Replacements in a nanobody against a bacterial antibiotic biosynthesis monooxygenase

The nanobody covered a patch of the antibiotic biosynthesis monooxygenase where a helical stretch, a loop and a strand met. Leucine, phenylalanine, valine and proline gave this surface a hydrophobic character, with lysines and glutamates alongside.

Target sequence: MAESKVTVIARIRAKTDKVQQVRGELLKLLAPTRAENGCINFDMHQGVTDQSQFLFHENWTSEAALKAHFETPHIKNWLRQAEGLLAEPLEVTLWSRVA

Starting nanobody: EVQLVESGGGVVQPGGSLRLSCAASGFSEGFFIDYWYRQAAGIERELIASIFFDSLMFYVDSVKGRFTISRDNSENTMYLQMNSLRAEDTGLYYCARRLFVLGGKGPGKLENPPYWGQGTLVTVSS

Computed backbone of the complex, before any changes:
Amino acid sequence: MAESKVTVIARIRAKTDKVQQVRGELLKLLAPTRAENGCINFDMHQGVTDQSQFLFHENWTSEAALKAHFETPHIKNWLRQAEGLLAEPLEVTLWSRVA
Amino acid sequence: EVQLVESGGGVVQPGGSLRLSCAASGFSEGFFIDYWYRQAAGIERELIASIFFDSLMFYVDSVKGRFTISRDNSENTMYLQMNSLRAEDTGLYYCARRLFVLGGKGPGKLENPPYWGQGTLVTVSS
């Protein structure tokens, strides 16, 4: 049986004086992530009321594809660049699509 | 079987230092966030620091500048260096780990719960 697809919700809250910097770094992830094997979608959102918040809705063909994603140079670079820019710990949660 | 074991707690004077260790065993290779929590008497456990992979550290304001979280992947051990300790730092310190890539489940499990250690006691008193 093929591995189950996995849905990821990543939530990022920038420090108030770092919002544009964080937004710019996150935008750099779109093209390289969408080009990865196993990336079904990688959709970036910004909070309507609280623009310091960002949300990624992602779907991956397997847990193995998601593991490979976290090992890419573009993700490693993002994590390094994010040092000191976030107001809260980065949150990443996994979901199974029900419907 | 997975296990997290804290060590390094003890009794120390105000202004002193301690280094806590969290040894991980039995985990498959994967990606995870490691955390330190503390619990003072009569209070729920509170997050004090986290490390996302090896690169992104977060600290709550009450410990920022005094505590440093780090990880040695070659020994599967996470550390908390605690400097300039205060009486209000007294409590039971827990490490915790949340896996992202391994251990996912189908319907009915919306996120992987963290694994917890048993805790190590830190007492700051004169």
């Amino acid at each position: 049986m093929a591995e189950s697809k996995v849905t990821v919700i990543a939530r990022i809250r920038a420090k108030t004086d770092k919002v544009q910097q964080v937004r710019g770094e996150l935008l750099k992830l779109l093209a390289p992530t969408r080009a990865e094997n196993g990336c079904i979608n990688f959709d970036m959102h910004q909070g309507v009321t609280d623009q310091s918040q960002f949300l990624f809705h992602e779907n991956w063909t397997s847990e193995a594809a998601l593991k490979a994603h976290f090992e890419t140079p573009h993700i490693k670079n993002w994590l390094r660049q994010a040092e000191g820019l976030l107001a809260e710990p980065l949150e990443v949660t996994l979901w199974s699509r029900v419907a | 079987e997975v296990q997290l074991v804290e060590s390094g707690g003890g009794v120390v004077q105000p202004g002193g230092s301690l280094r806590l260790s969290c040894a991980a065993s039995g985990f498959s290779e994967g990606f995870f966030i490691d955390y330190w929590y503390r619990q003072a008497a009569g209070i729920e456990r509170e997050l004090i620091a986290s490390i996302f992979f090896d690169s992104l550290m977060f600290y709550v304001d009450s410990v920022k500048g005094r505590f440093t979280i780090s990880r040695d992947n070659s020994e599967n051990t996470m550390y908390l260096q605690m400097n300039s300790l205060r009486a209000e730092d007294t409590g039971l310190y827990y490490c915790a780990r949340r896996l992202f890539v391994l251990g996912g489940k189908g319907p009915g499990k919306l996120e992987n719960p963290p694994y917890w250690g048993q805790g190590t006691l830190v007492t700051v008193s004169s």

All structures and effects on binding were computed, not measured. Numbering ran sequentially along each chain, without an antibody scheme.

At the start, binder CDR2 residues F52, F53 and L56 together covered target F70, L79, A82, L90 and V92, while binder F58 lay along the target's A87–P89 loop. CDR1 residue F31 met target K67, F70 and E71, and CDR3 reached target E63, K67, V92 and W95.

1. The mutant F53D, S55D, G104T was predicted to bind far worse than the start, which remained the working design. Binder F53 had rested on target F70 and L79, whereas S55 had only grazed the target and G104 had made no lasting contact. The mutant could not be placed reliably. Trading a ring for a charge against hydrophobic residues was a plausible cause.

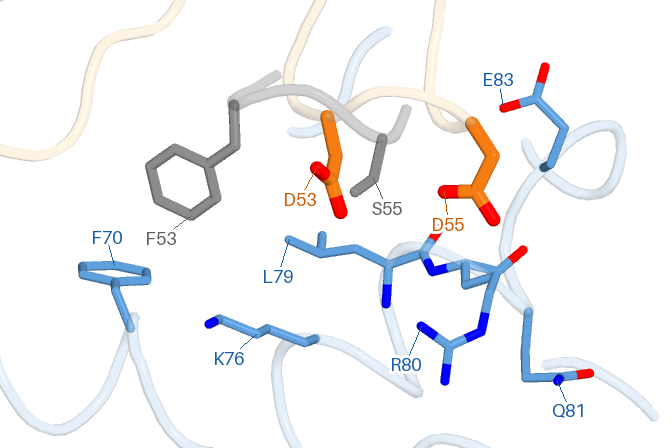
F53D and S55D overlaid on the earlier pose, with old side chains gray, new ones orange and target residues, including F70, K76 and L79, blue. These views use one predicted model apiece and draw its polar contacts as dashes; a bond that most other predictions lack is treated as absent in the text.

2. Combining S55D with F58W gave a better predicted binder, which became the working design. Where serine had brushed target L79 and E83, binder D55 formed a salt bridge with K76 and leaned on L79. Binder W58 kept the contacts with target A87, E88 and P89 and added a hydrogen bond to the A87 backbone, something a phenylalanine ring cannot offer. Either replacement could have supplied the gain, but S55D alone now seemed unlikely to explain mutant 1.

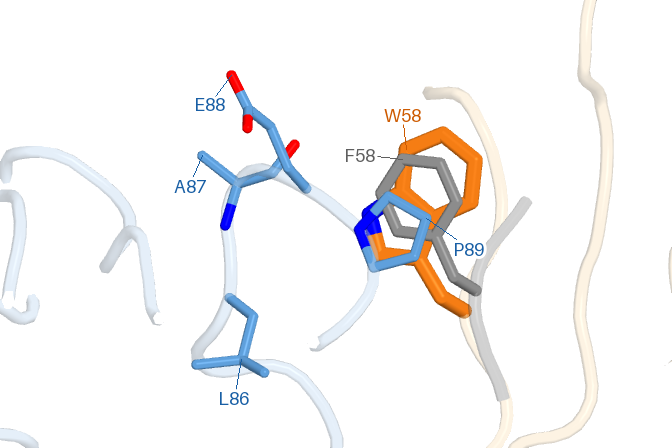
F58W beside target L86, A87, E88 and P89.

3. F52L, L56Y and K109R together were expected to hurt greatly and were dropped. Binder F52 had touched target L79, L90 and V92, but the smaller leucine held no stable contact. Binder Y56 met target L79 and L90 in place of A82, E83 and L90, and R109 lost the lysine's faint touch on target L94. A new salt bridge from binder D61 to target K15 apparently could not offset the lost packing.

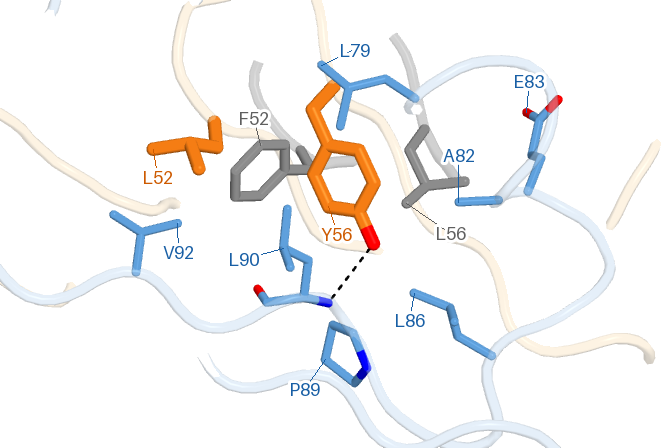
F52L and L56Y among target L79, A82, E83, L90 and V92.

4. With F52Y, D55S and L110F, the nanobody was a much poorer predicted binder, so the working design stood. No dependable pose emerged. Serine removed the charge that had paired with target K76, and tyrosine brought a hydroxyl to a ring that had sat among target L79, L90 and V92. Both seemed likelier causes than the change at binder L110, which had scarcely reached target L94.

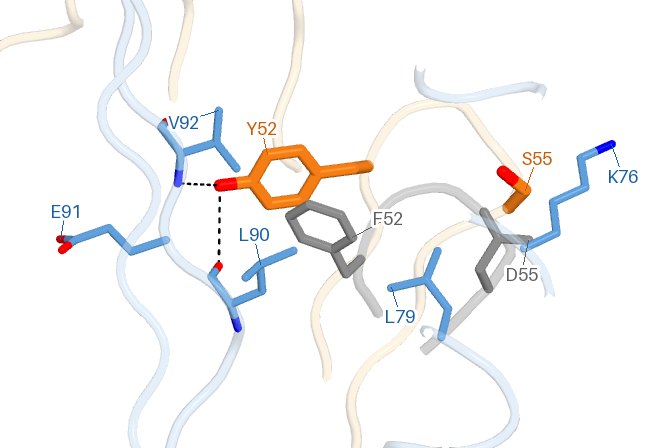
F52Y and D55S near target K76, L79, L90 and V92.

5. The pair F52W and F100M was predicted to bind much worse and was set aside. Both binder phenylalanines had contacted target V92, with F52 also on L79 and L90, and F100 on L94. The mutant's placement was uncertain. Since both new side chains were hydrophobic, shape probably mattered at one or both positions.

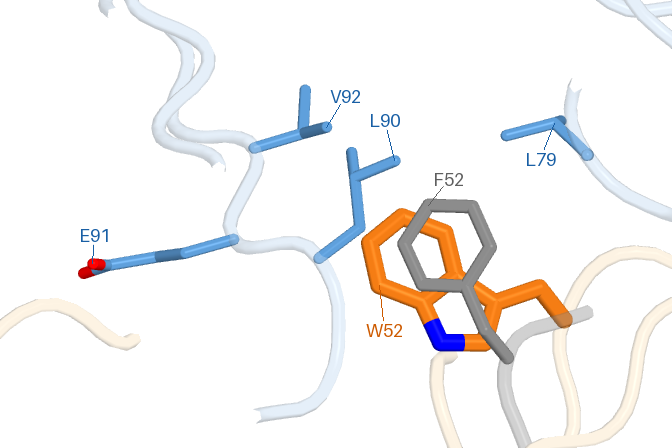
F52W beside target L79, L90, E91 and V92.

6. W58K, F100L and G108P made a far poorer predicted binder and were not kept. No trustworthy pose was found. Lysine gave up the ring that had lain along target A87–P89, and leucine replaced the one on target V92 and L94. Binder G108 had lacked a regular partner, though proline could have constrained CDR3.

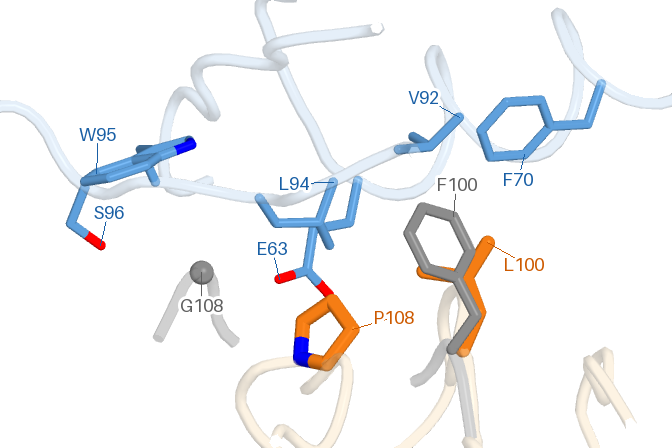
F100L and G108P overlaid on the earlier pose, near target V92, L94 and W95.

7. The replacements S50N, D55Y and V101I were expected to hurt badly, leaving the working design unchanged. Binder S50 and V101 had only skimmed target P89 and E63, respectively, while D55 had paired with target K76. Losing that salt bridge was the simplest explanation, although there was no reliable pose to check it against.

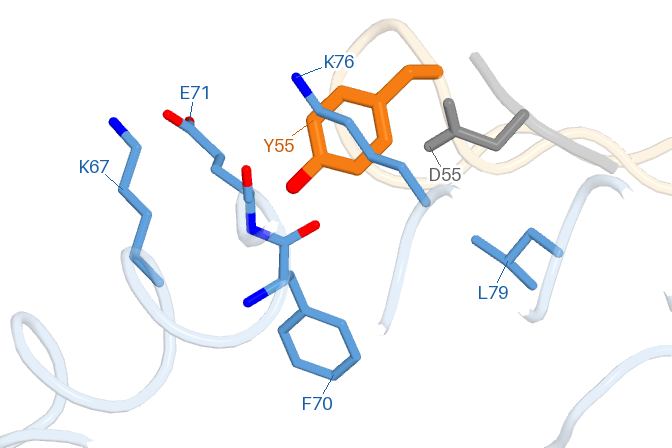
D55Y near target F70, K76 and L79.

8. A mutant carrying L56T and L102F was predicted to bind far worse and was discarded. Binder L56 had nestled against target A82, E83 and L90, and binder L102 against target K67. The new contacts could not be established. Threonine, shorter and more polar, may have covered the L56 site poorly, but this mutant did not separate the two replacements.

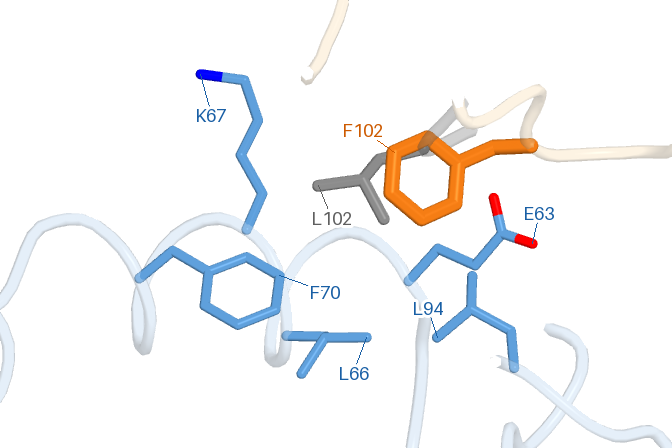
L102F overlaid on the earlier pose, beside target E63, L66, K67 and F70.

9. L56P, G108P and K109R yielded a much poorer predicted binder and were not carried forward. The complex was left without a convincing arrangement. Of the three original residues, only binder L56 had made substantial contact, with target A82, E83 and L90. Proline there probably sacrificed that packing, and either proline could have distorted its loop.

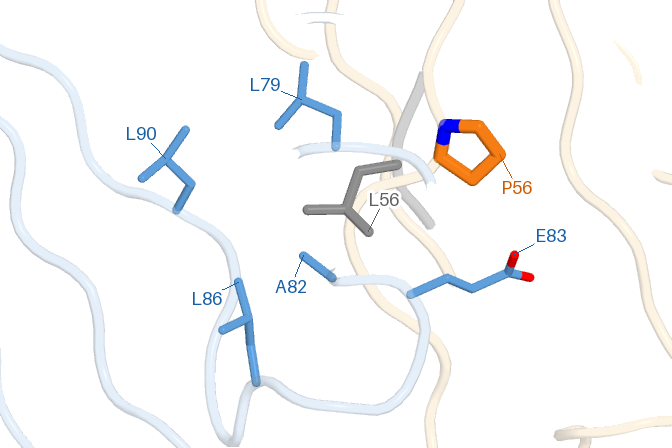
L56P among target L79, A82, E83 and L90.

10. Together, M57D, G108W and L110F were expected to hurt severely, and the working design was retained. Binder M57 had lightly touched target E83, L110 had lightly touched target L94, and G108 had no consistent partner. These sparse contacts did not explain the result, and the mutant had no credible pose. Repulsion from target E83 or crowding in CDR3 remained possibilities.

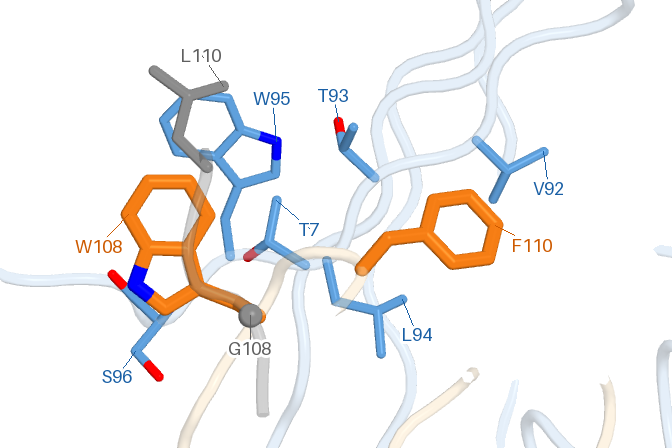
G108W and L110F overlaid on the earlier pose, near target T93, L94 and W95.

11. The F52R, D55L, L102T mutant was predicted to bind much worse and was abandoned. It could not be positioned with confidence. Arginine put a charge where a ring had met target L79, L90 and V92, leucine could not form the salt bridge to target K76, and threonine shortened the side chain facing target K67. Any of these could have contributed.

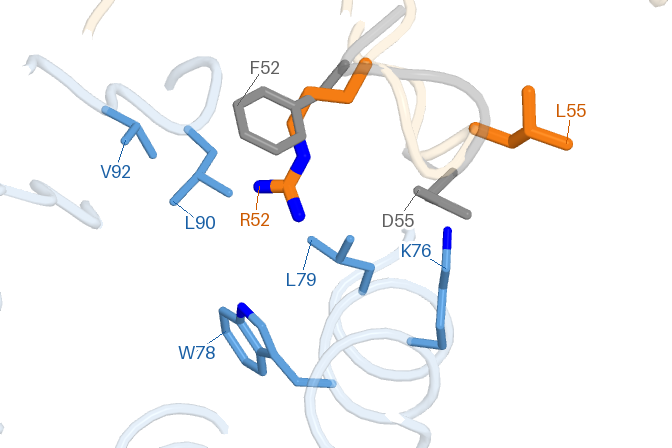
F52R and D55L overlaid on the earlier pose, near target K76, L79, L90 and V92.

12. With V101Y, L102F and N112Q, the nanobody was predicted to bind better, and all three joined the working design. Binder L102 had contacted target K67, whereas F102 spread across E63, L66, K67 and F70. Binder W58 also gained a hydrogen bond to the backbone of target L86. Neither Y101 nor Q112 held a steady contact, so the broader coverage of the helix by F102 was the likeliest benefit, though it was not isolated. This also cast suspicion on L56T in mutant 8.

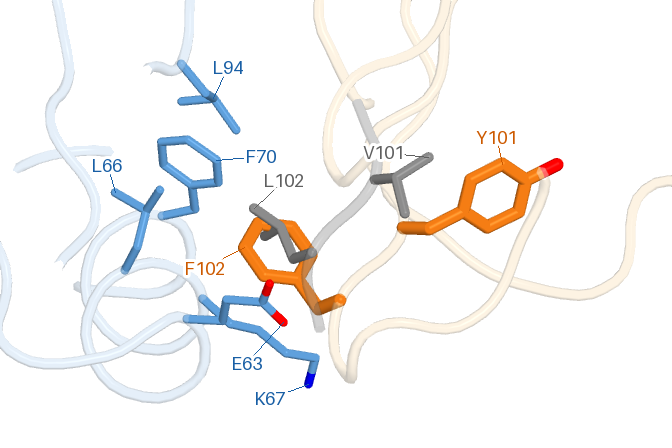
L102F and V101Y with target E63, L66, K67 and F70.

13. W58E with R98W was expected to hurt greatly, and neither was adopted. Binder W58 had covered target L86–P89 and hydrogen-bonded to the L86 backbone, while binder R98 had bonded to the backbone of target V92. No reliable pose resulted. Both bonds were presumably at risk, and glutamate would have brought a negative charge near target E88.

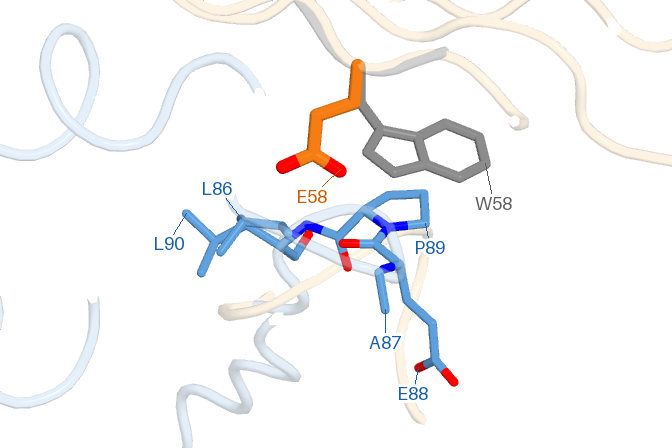
W58E overlaid on the earlier pose, beside target L86, A87, E88 and P89.

14. Introducing L56Y and M57P produced a far poorer predicted binder, so the working design stayed. Binder L56 had reached target L79, A82, E83 and L90, but tyrosine kept only L79. Binder P57, like the methionine, merely grazed target E83. The nanobody shifted, separating its D55 from target K76 and L79, and its F31 from target E71. A bulkier side chain or a stiffer backbone may have unseated CDR2.

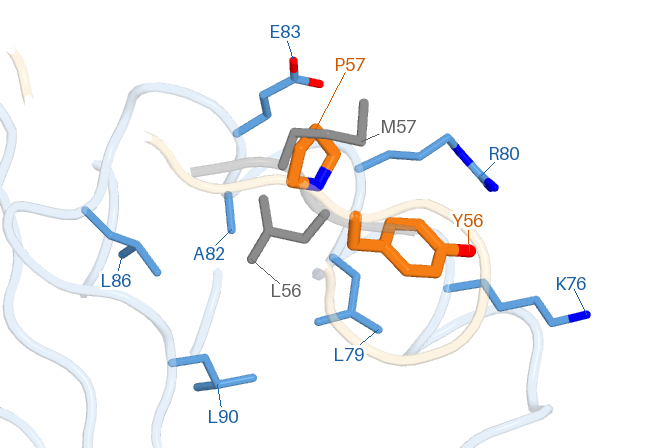
L56Y and M57P near target K76, L79, A82, E83 and L90.

15. The combination S50P, M57R, F100L was predicted to bind far worse and was rejected. Binder F100 had rested on target L94, while S50 and M57 had made only marginal contact, and the mutant found no well-defined position. Loss of the ring, as in mutants 5 and 6, or backbone strain from proline could have been responsible.

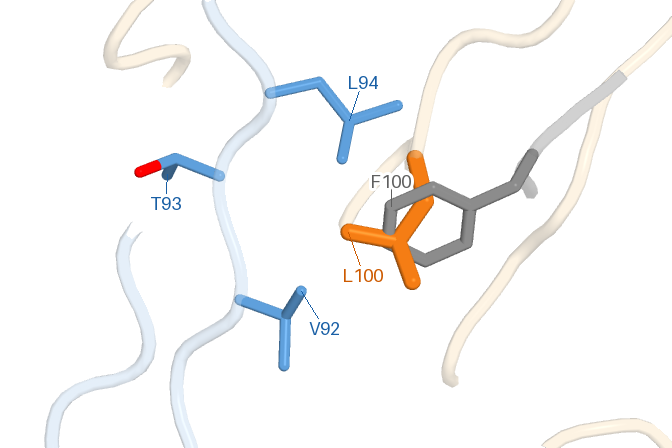
F100L beside target V92, T93 and L94.

16. D55Q and L56M were expected to hurt considerably and were left out. Binder Q55 still touched target K76 but formed no salt bridge. Binder M56 kept target L79 and L90 while exchanging A82 and E83 for F70. The pose moved, with binder F52 leaving target L79 and L90 and gaining F70. Even these mild replacements seemed enough to pull CDR2 out of register.

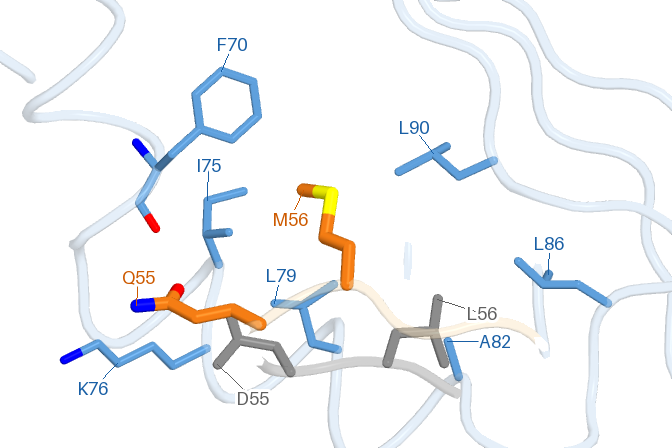
D55Q and L56M among target F70, K76, L79, A82 and L90.

The best design was mutant 12, which carried S55D, F58W, V101Y, L102F and N112Q. It was predicted to bind far better than the start, with moderate confidence in its modelled interface.

Final nanobody: EVQLVESGGGVVQPGGSLRLSCAASGFSEGFFIDYWYRQAAGIERELIASIFFDDLMWYVDSVKGRFTISRDNSENTMYLQMNSLRAEDTGLYYCARRLFYFGGKGPGKLEQPPYWGQGTLVTVSS

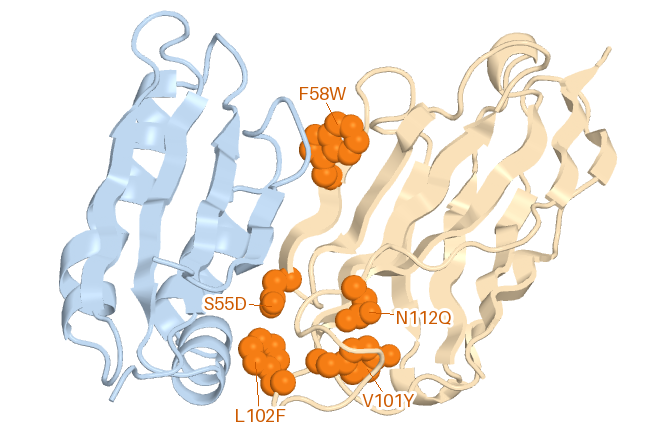
The whole final complex, with the target pale blue, the binder pale orange and side chains that differ from the start as orange spheres.

The predictions favored a closely fitted hydrophobic CDR2, with binder F52 on target L79, L90 and V92, F53 on target F70, and L56 on target L79, A82, E83 and L90. Beside this core they favored aspartate at binder position 55, opposite target K76, and tryptophan at 58 to cover the L86–P89 loop and bond to its backbone. Binder rings F31 and F102 covered the helix around target K67 and F70, while binder R98, F100 and E111 engaged the strand at target V92 and L94.

The predictions disfavored mutants that resized binder residues 52 or 56, removed the charge at 55 or the ring at 100, put charges at 52, 53 or 58, or introduced proline into the binding loops. Because every mutant combined replacements, these preferences for individual positions remained inferences.